Target, Lon protease from Pseudomonadota (possibly a single domain): MNAERSERIEIPALPLRDVVVYPHMVIPLFVGREKSIRCLEAAMDQDKKVLMVAQKDATMDEPGVNDLFSVGTVASILQMLKLPDGTVKVLVEGIQRARITTLADNGEHFSAQAEYLASTSIDEQEQEVMIRTAVNQFDGYIKLNKKIRRKS

Starting binder, a 64-residue minibinder: DPDEAEFRALMSMKNNFAEMFFMLDELAEILSEDEFEELLDEMEEGMEELKRMMRDFLRRLRRR

The two are predicted to dock like this:
């Protein structure tokens, strides 16, 4: 096998409702859908890599293969914790964008054949989007922080 | 490039807060009540300051 010649990867794919994962971004996620939990477990059993891909419709509870965008971000799972209520708390770091060439549902989770997209410098427009995303995430963190204080 | 270096520093600081947020429940079990409240205060102050820095960066980026 010659790893330098492989342009294609096979990787578990995780649909995201309304969160975009960028390369080099560390993001905590709370995952409750059983199919998504199986996806994360499969990734942990392999190389801890998962393809994060947005749903075309964020309100969809059970997206099919045609309900996902065709470009996502390969991420590393840094830490995964199973909570008592059955949900999973996962910390991911975006690594590299990838184009999905084939997306299949294997009965347990989505599996993608994908090709890495060439790493390019982050232009000013992309920097703006990433900063705006981070600011919005902070607003969510601050709100949750205030809820924690009220319970103490 | 000073703009790219500033962008990377801002994102690194953002990632540190994401890691701290991920560990809040575990830290609450380790820290005393007073220590945990101080941590929450410091996090909120730090996150608000980082938000201001990020908005200032956006304003400078748009002027170019």
């Amino acid at each position: 096998m010659n790893a330098e010649r492989s342009e294609r990867i096979e990787i578990p794919a995780l649909p995201l409702r309304d969160v975009v994962v960028y390369p080099h971004m560390v993001i905590p996620l709370f995952v409750g859908r059983e199919k998504s939990i199986r996806c994360l477990e499969a990734a942990m059993d392999q190389d801890k890599k998962v393809l994060m891909v947005a749903q075309k419709d964020a309100t969809m509870d059970e997206p099919g293969v045609n309900d996902l965008f065709s470009v996502g971000t390969v991420a590393s799972i840094l830490q995964m914790l199973k909570l008592p209520d059955g949900t999973v708390k996962v910390l991911v770091e975006g690594i590299q964008r990838a184009r999905i060439t084939t997306l299949a549902d294997n009965g347990e989770h989505f599996s993608a054949q994908a090709e890495y997209l060439a790493s390019t410098s982050i232009d000013e427009q992309e920097q703006e989007v990433m900063i705006r995303t981070a600011v919005n995430q902070f607003d969510g963190y601050i709100k949750l922080n205030k809820k924690i204080r009220r319970k103490s | 490039d000073p703009d790219e270096a500033e962008f990377r520093a801002l994102m690194s600081m953002k990632n540190n807060f994401a890691e701290m947020f991920f560990m809040l429940d575990e830290l609450a079990e380790i820290l005393s009540e007073d220590e945990f409240e101080e941590l929450l205060d410091e996090m909120e102050e730090g996150m608000e300051e980082l938000k201001r820095m990020m908005r200032d960066f956006l304003r400078r980026l748009r002027r170019r």

The binder's two helices lie against a helical stretch of the target running from Glu124 to Arg149. The site also includes target strand residues His24 to Pro28, Gln79, Leu81 and Lys89 to Leu91. All structures and binding outcomes here are computed, not measured. Each design mutates the best binder so far, the parent sequence, and is compared with it.

## Design 1: positions 22 and 26

Mutating phenylalanine 22 to lysine and glutamate 26 to tryptophan is predicted to weaken binding greatly. In the parent sequence, Phe22 of the first helix sits among target Pro28, Leu81 and Leu91, while Glu26 forms a salt bridge with target Lys89. The mutant cannot be placed reliably. A charge in this largely nonpolar patch, or the lost salt bridge, could be responsible.

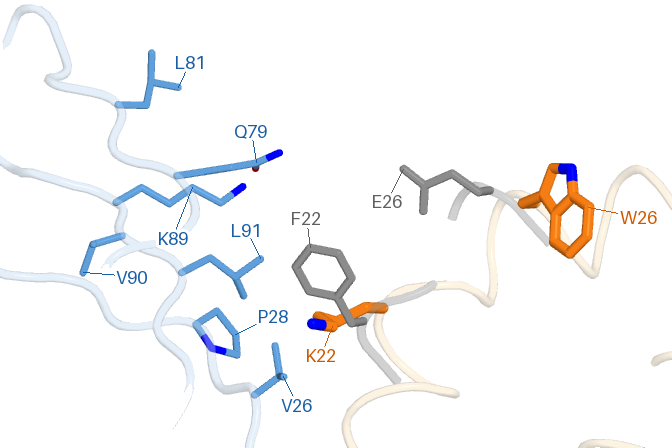
Phenylalanine 22 to lysine and glutamate 26 to tryptophan near target Pro28, Leu81, Lys89 and Leu91, with old side chains gray, new ones orange and target residues blue. Each close-up shows one of several predicted models, with close polar atoms joined by dashes; the text counts only contacts that most of the models share.

## Design 2: positions 13 and 14

With methionine 13 to glutamine and lysine 14 to arginine, the design is expected to be a stronger binder. Neither residue at 13 holds a lasting contact. Arg14 keeps lysine's hydrogen bonds to target Gln137 and the Val26 backbone and also reaches target Met25, which may explain the gain. This becomes the parent sequence.

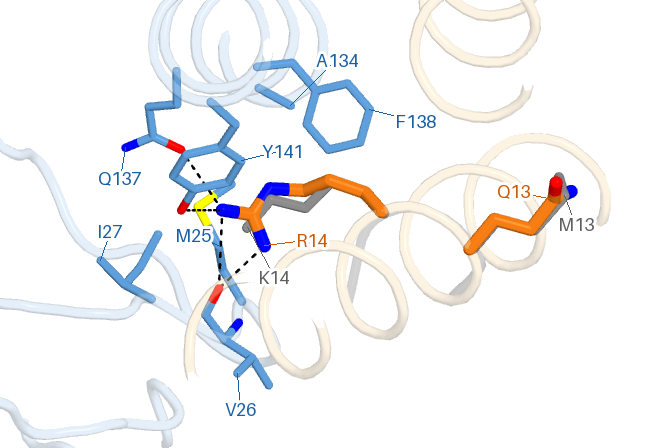
Lysine 14 to arginine and methionine 13 to glutamine, with target Met25, Val26 and Gln137.

## Design 3: positions 22 and 61

Changing phenylalanine 22 to leucine and leucine 61 to valine is computed to be highly unfavorable. No dependable binding mode emerges. Leucine may be too small to fill the ring's place on the target strands, although the second helix's Leu61, previously against target Glu124, Gln127 and Glu128, also shrinks.

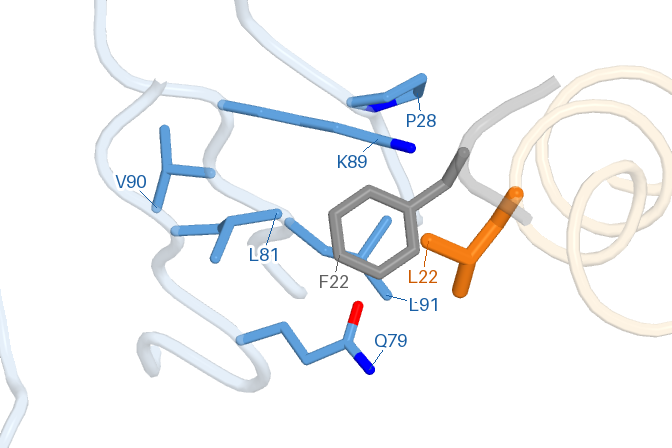
Phenylalanine 22 to leucine, with target Pro28, Leu81 and Leu91.

## Design 4: positions 14 and 37

Arginine 14 to phenylalanine, together with glutamate 37 to phenylalanine, is predicted to strengthen binding. Phe14 gives up arginine's hydrogen bonds but nestles among target Met25, Ile27, Ala134 and Phe138. In the second helix, Phe37 rests against target Ser152 and Arg149, which glutamate only grazed. The added nonpolar contact apparently outweighs the lost polar bonds, including binder Glu44's salt bridge to Arg149. Both mutations enter the parent sequence.

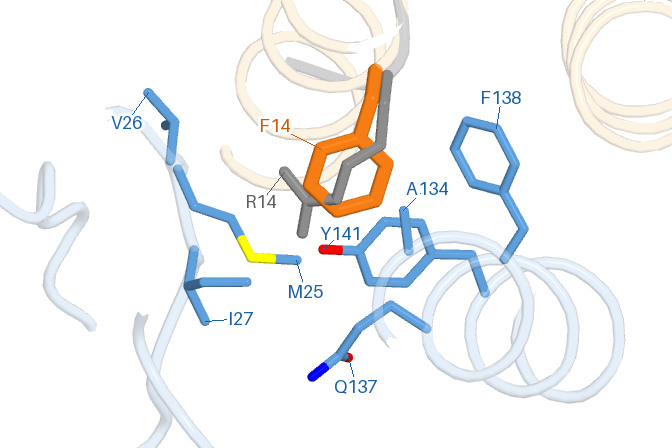
Arginine 14 to phenylalanine, with target Met25, Ile27, Ala134 and Phe138.

## Design 5: positions 19 and 37

Glutamate 19 to valine with phenylalanine 37 to glutamate is expected to hurt binding. Either residue at 19 only brushes target Val26 and Leu91. The likelier cause is the loss of the ring against target Arg149 and Ser152, even though binder Glu44 regains its salt bridge.

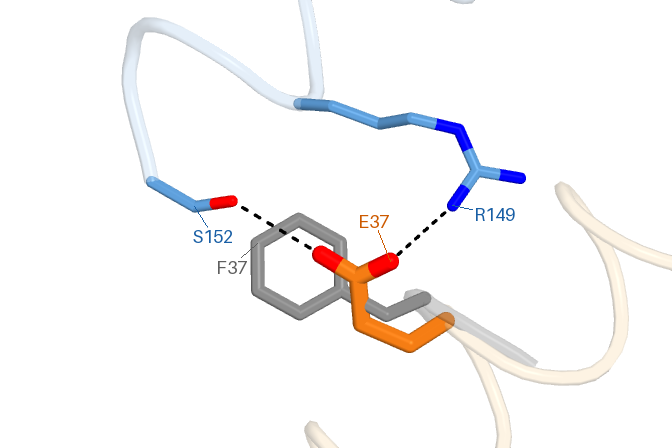
Phenylalanine 37 to glutamate, with target Arg149 and Ser152.

## Design 6: position 57

The single mutation phenylalanine 57 to threonine is predicted to weaken binding sharply. Phe57, late in the second helix, covers target Ile131, whereas the short, polar threonine makes no lasting contact. Binder Leu10 also loses Ile131 and binder Met11 loses target Ala134, suggesting that the ring supports a larger nonpolar cluster.

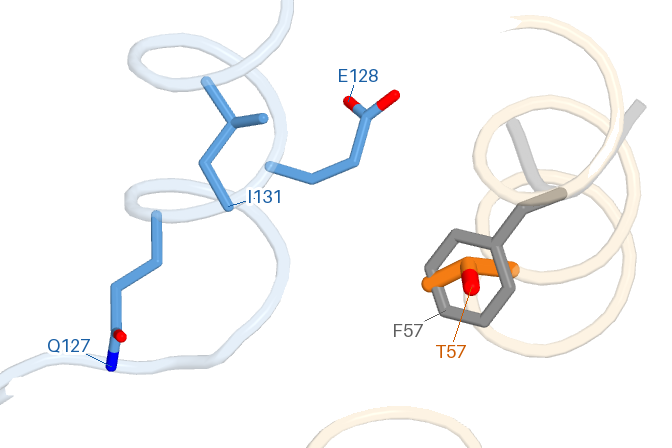
Phenylalanine 57 to threonine, with target Gln127, Glu128 and Ile131.

## Design 7: positions 55 and 61

Arginine 55 to lysine and leucine 61 to valine leave predicted binding about the same. Position 55 is marginal with either residue, and Val61 loses leucine's contacts with target Glu124 and Glu128. Those contacts seem dispensable, which points to position 22 as the problem in design 3. The parent sequence is retained.

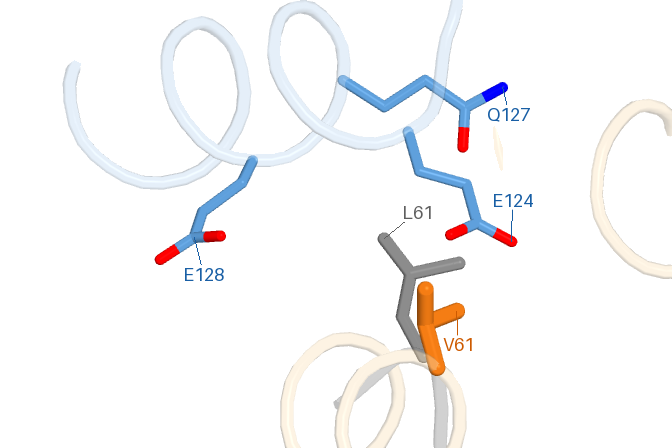
Leucine 61 to valine, with target Glu124, Gln127 and Glu128.

## Design 8: position 54

Mutating methionine 54 to phenylalanine is computed to be unfavorable. Met54 of the second helix lies between target Ile131, Ala134, Val135 and Phe138, but the ring retains only Ile131. A flexible chain probably follows this surface better than a rigid ring.

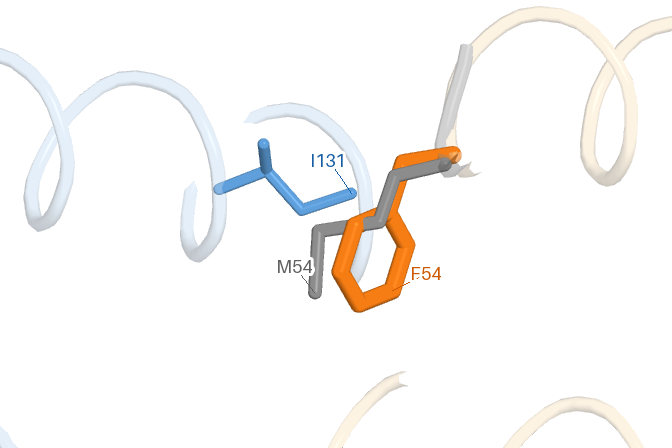
Methionine 54 to phenylalanine beside target Ile131, with the old binder laid onto the new pose.

## Design 9: positions 7 and 21

A much weaker binder is expected from phenylalanine 7 to threonine plus phenylalanine 21 to methionine. In the parent sequence, Phe7 meets target Ile122, Gln127, Met130 and Ile131, and Phe21 meets target Tyr141 and Leu144. The mutant's position is uncertain, and either lost ring could have been anchoring the first helix.

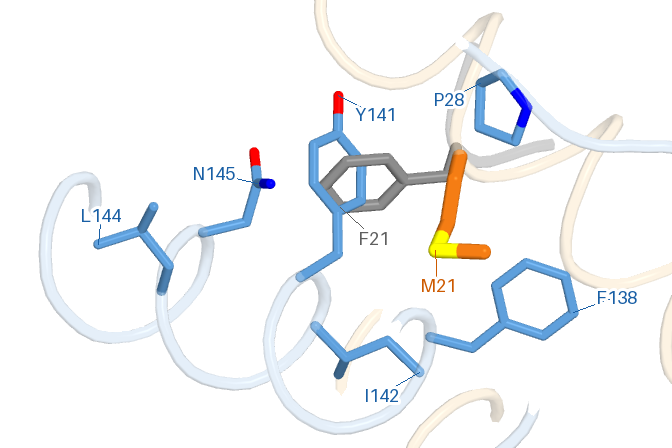
Phenylalanine 21 to methionine, with target Tyr141 and Leu144.

## Design 10: positions 14 and 37

Phenylalanine 14 to lysine and phenylalanine 37 to glutamate, both starting residues, are predicted to weaken binding. Lys14 hydrogen-bonds to target Gln137 and the Val26 backbone, and Glu37 pairs with target Arg149. However, position 14 loses target Met25 and Ile27, and binder Leu10 and Met11 also shed contacts. As in design 4, nonpolar coverage appears to be worth more than these polar bonds.

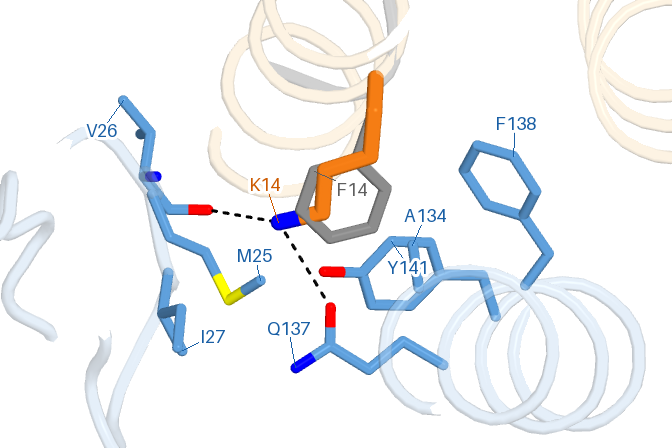
Phenylalanine 14 to lysine, with target Met25, Val26, Ile27 and Gln137.

## Design 11: position 57

Changing phenylalanine 57 to tryptophan is expected to help binding. The larger ring keeps target Ile131 and extends to Gln127, while binder Met11 also gains Ile131. Taken with the threonine result, this suggests that the position rewards a broad aromatic surface. Trp57 joins the parent sequence.

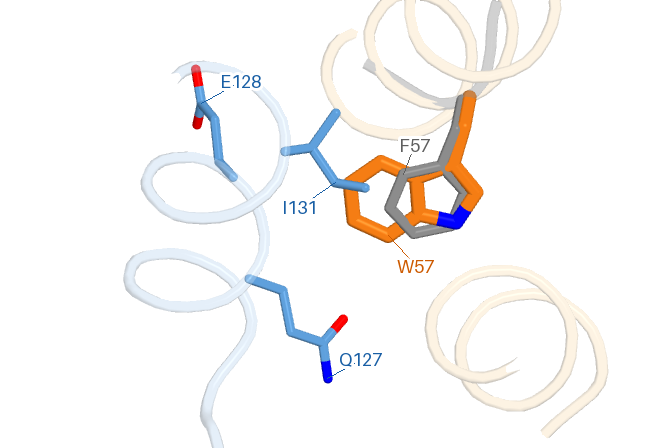
Phenylalanine 57 to tryptophan, with target Gln127 and Ile131.

## Design 12: positions 17 and 21

The pairing of phenylalanine 17 to tyrosine and phenylalanine 21 to valine is computed to be favorable. Tyr17 stays on target Phe138, Val21 keeps target Tyr141 but loses Leu144, and binder Met11 gains target Met130. These contacts do not clearly explain the gain. A ring at 21 seems unnecessary, casting suspicion on position 7 in design 9. Both mutations are carried forward.

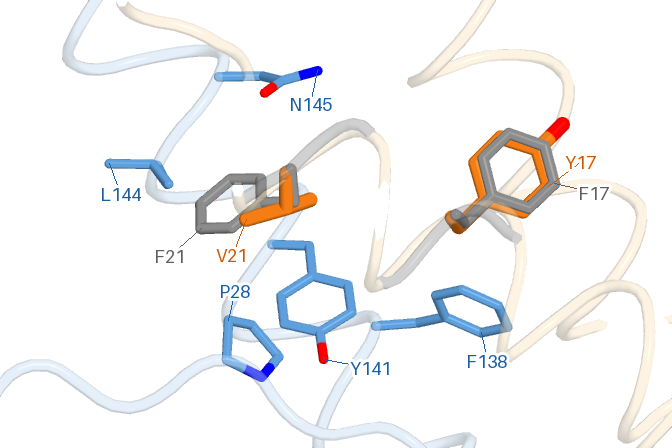
Phenylalanine 21 to valine and phenylalanine 17 to tyrosine, with target Phe138, Tyr141 and Leu144.

## Design 13: positions 48 and 58

Glutamate 48 to arginine with leucine 58 to glutamate is expected to hurt binding severely. In the parent sequence's second helix, Glu48 touches target Ile142, and Leu58 lies against target Glu128, Ile131 and Arg132. No reliable complex is obtained. A carboxylate at 58 would plausibly suit neither nonpolar Ile131 nor acidic Glu128, though Arg48 may contribute.

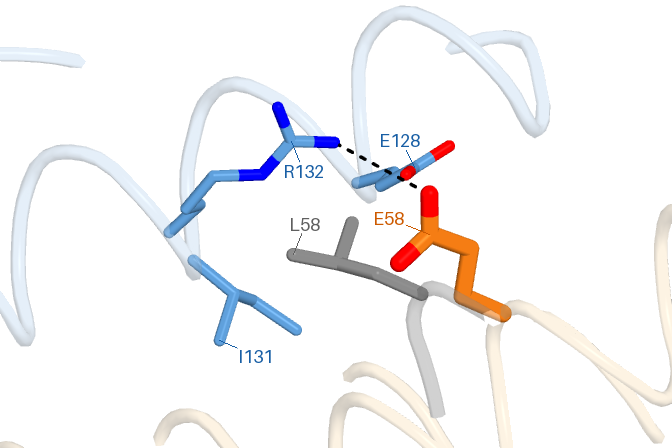
Leucine 58 to glutamate, with target Glu128, Ile131 and Arg132.

## Design 14: position 47

On its own, methionine 47 to tyrosine is predicted to give a far weaker binder. Met47 spans target Phe138, Tyr141 and Ile142. Tyrosine keeps only Phe138 of these and hydrogen-bonds to the target backbone at Ala134 and Phe138. Binder Phe36 also loses target Ile148, so the bulky ring may unseat the second helix despite the new bonds.

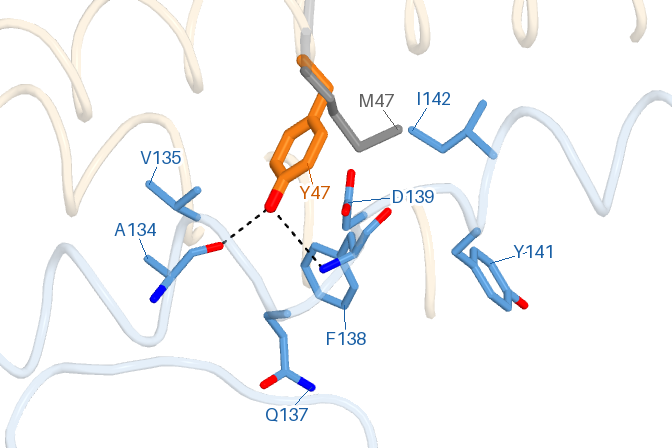
Methionine 47 to tyrosine, with target Ala134, Phe138, Tyr141 and Ile142.

## Design 15: positions 29 and 58

Combining glutamate 29 to arginine with leucine 58 to glutamate is computed to be strongly unfavorable. The binder's placement is again unresolved. Glu29 has no persistent target contact to lose, so the shared mutation with design 13, which puts a charge beside target Ile131, is the more probable cause.

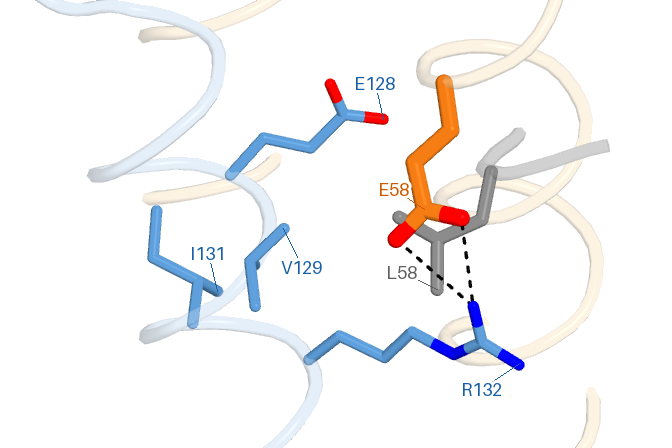
Leucine 58 to glutamate, with target Glu128, Val129, Ile131 and Arg132.

## Design 16: positions 18 and 44

Binding is predicted to weaken greatly with alanine 18 to tryptophan and glutamate 44 to asparagine. Ala18 touches only target Val26, whereas tryptophan also reaches Pro28, Gln137, Phe138 and Tyr141. Yet neighboring binder residues Met11 and Phe14 lose contacts, which suggests crowding. Asn44 trades contact with target Ile142 and a salt bridge to Lys146 for a hydrogen bond to Asn145, and may share the blame.

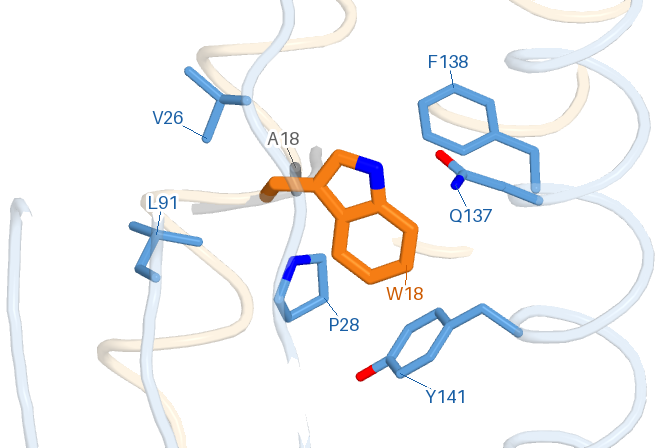
Alanine 18 to tryptophan, with target Val26, Pro28, Phe138 and Tyr141.

## Design 17: positions 22 and 58

Phenylalanine 22 to methionine and leucine 58 to lysine are expected to make a much weaker binder. The model finds no trustworthy arrangement. The design removes the ring from the target strands and puts a charge near target Ile131, so either mutation could account for the result.

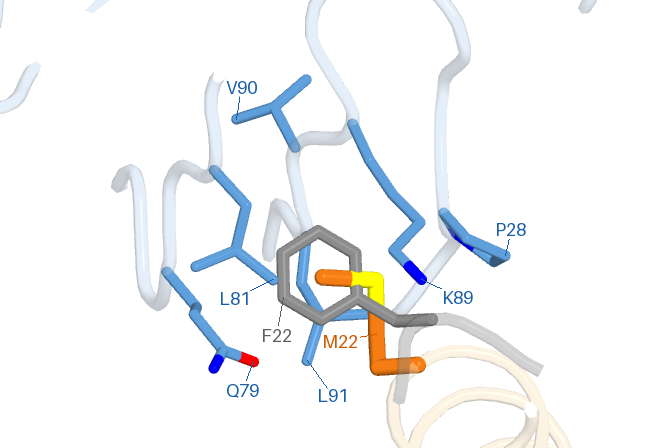
Phenylalanine 22 to methionine, with target Pro28, Leu81, Lys89 and Leu91.

## Design 18: positions 14 and 26

Mutating phenylalanine 14 to methionine and glutamate 26 to aspartate is computed to be very unfavorable. Met14 touches target Ile131 and Ala134 but no longer bridges to Met25 and Ile27 on the strand. The shorter Asp26 loses the salt bridge to target Lys89. Both positions may depend on reach as well as chemical class.

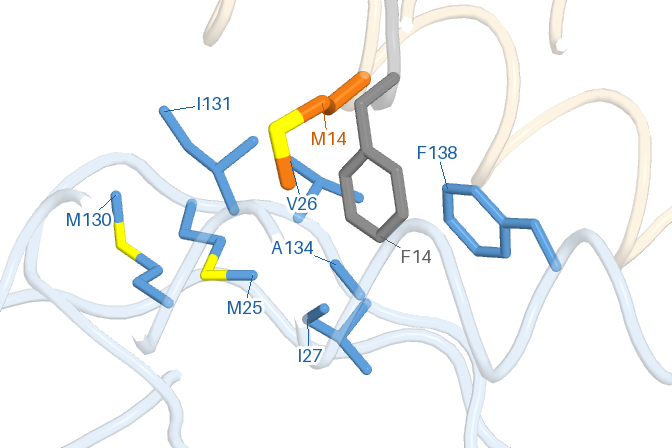
Phenylalanine 14 to methionine, with target Met25, Ile27, Ile131 and Ala134.

## Design 19: positions 10 and 37

Leucine 10 to phenylalanine with phenylalanine 37 to tyrosine is expected to hurt binding substantially. Phe10 still touches target Ile131, while Tyr37 leaves target Ser152 and hydrogen-bonds to the backbone of Arg149 and Arg150. The binder shifts, and its Phe7 and Met11 lose target Met130. Either the added bulk or the new hydroxyl may drive this movement.

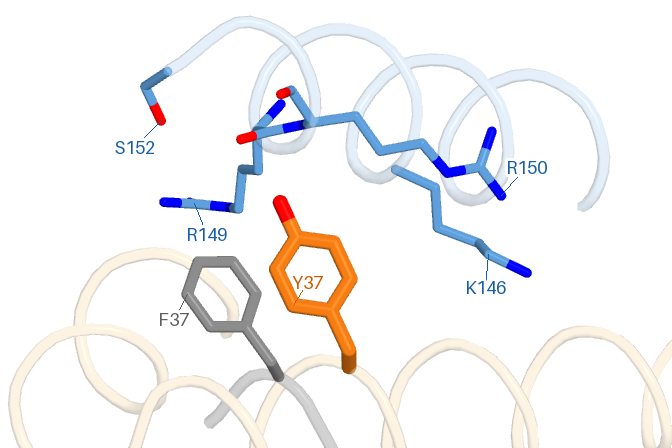
Phenylalanine 37 to tyrosine, with target Arg149, Arg150 and Ser152.

## What the predictions favor

The best sequence overall is design 12: DPDEAEFRALMSQFNNYAEMVFMLDELAEILSEDEFFELLDEMEEGMEELKRMMRDWLRRLRRR

It differs from the start by Gln13, Phe14, Tyr17, Val21, Phe37 and Trp57. It is predicted to bind far more strongly, and its interface is modelled with confidence.

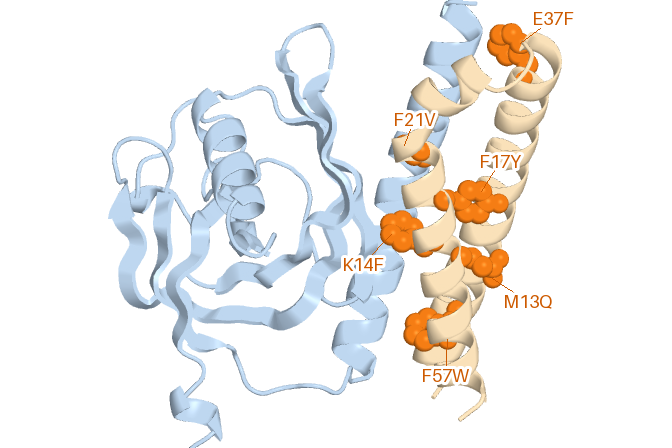
The final complex, with the target pale blue, the binder pale orange and side chains that differ from the start as orange spheres.

The predictions favor continuous nonpolar coverage of the target's helical face, from Ile131 through Phe138 to Ile142. The clearest evidence comes from single mutations: binder position 57 prefers a large aromatic residue over Ile131, and positions 47 and 54 prefer flexible methionine to the rings tested.

Paired mutations give less certain support to the rest. They favor binder Phe14 between the target's helix and strand, Phe22 on the strands around Pro28 and Leu91, Phe7 and Leu58 near Ile131, and Phe37 against Arg149. Small Ala18 appears to suit its space, and Glu26 and Glu44 supply salt bridges to target Lys89 and Lys146. Binder positions 21, 55 and 61 appear more tolerant.

The changes to avoid are charges at binder positions 22 and 58, smaller side chains at 7, 22 and 57, and bulky rings at 18, 47 and 54. In these models, new hydrogen bonds generally do not make up for disturbed nonpolar packing.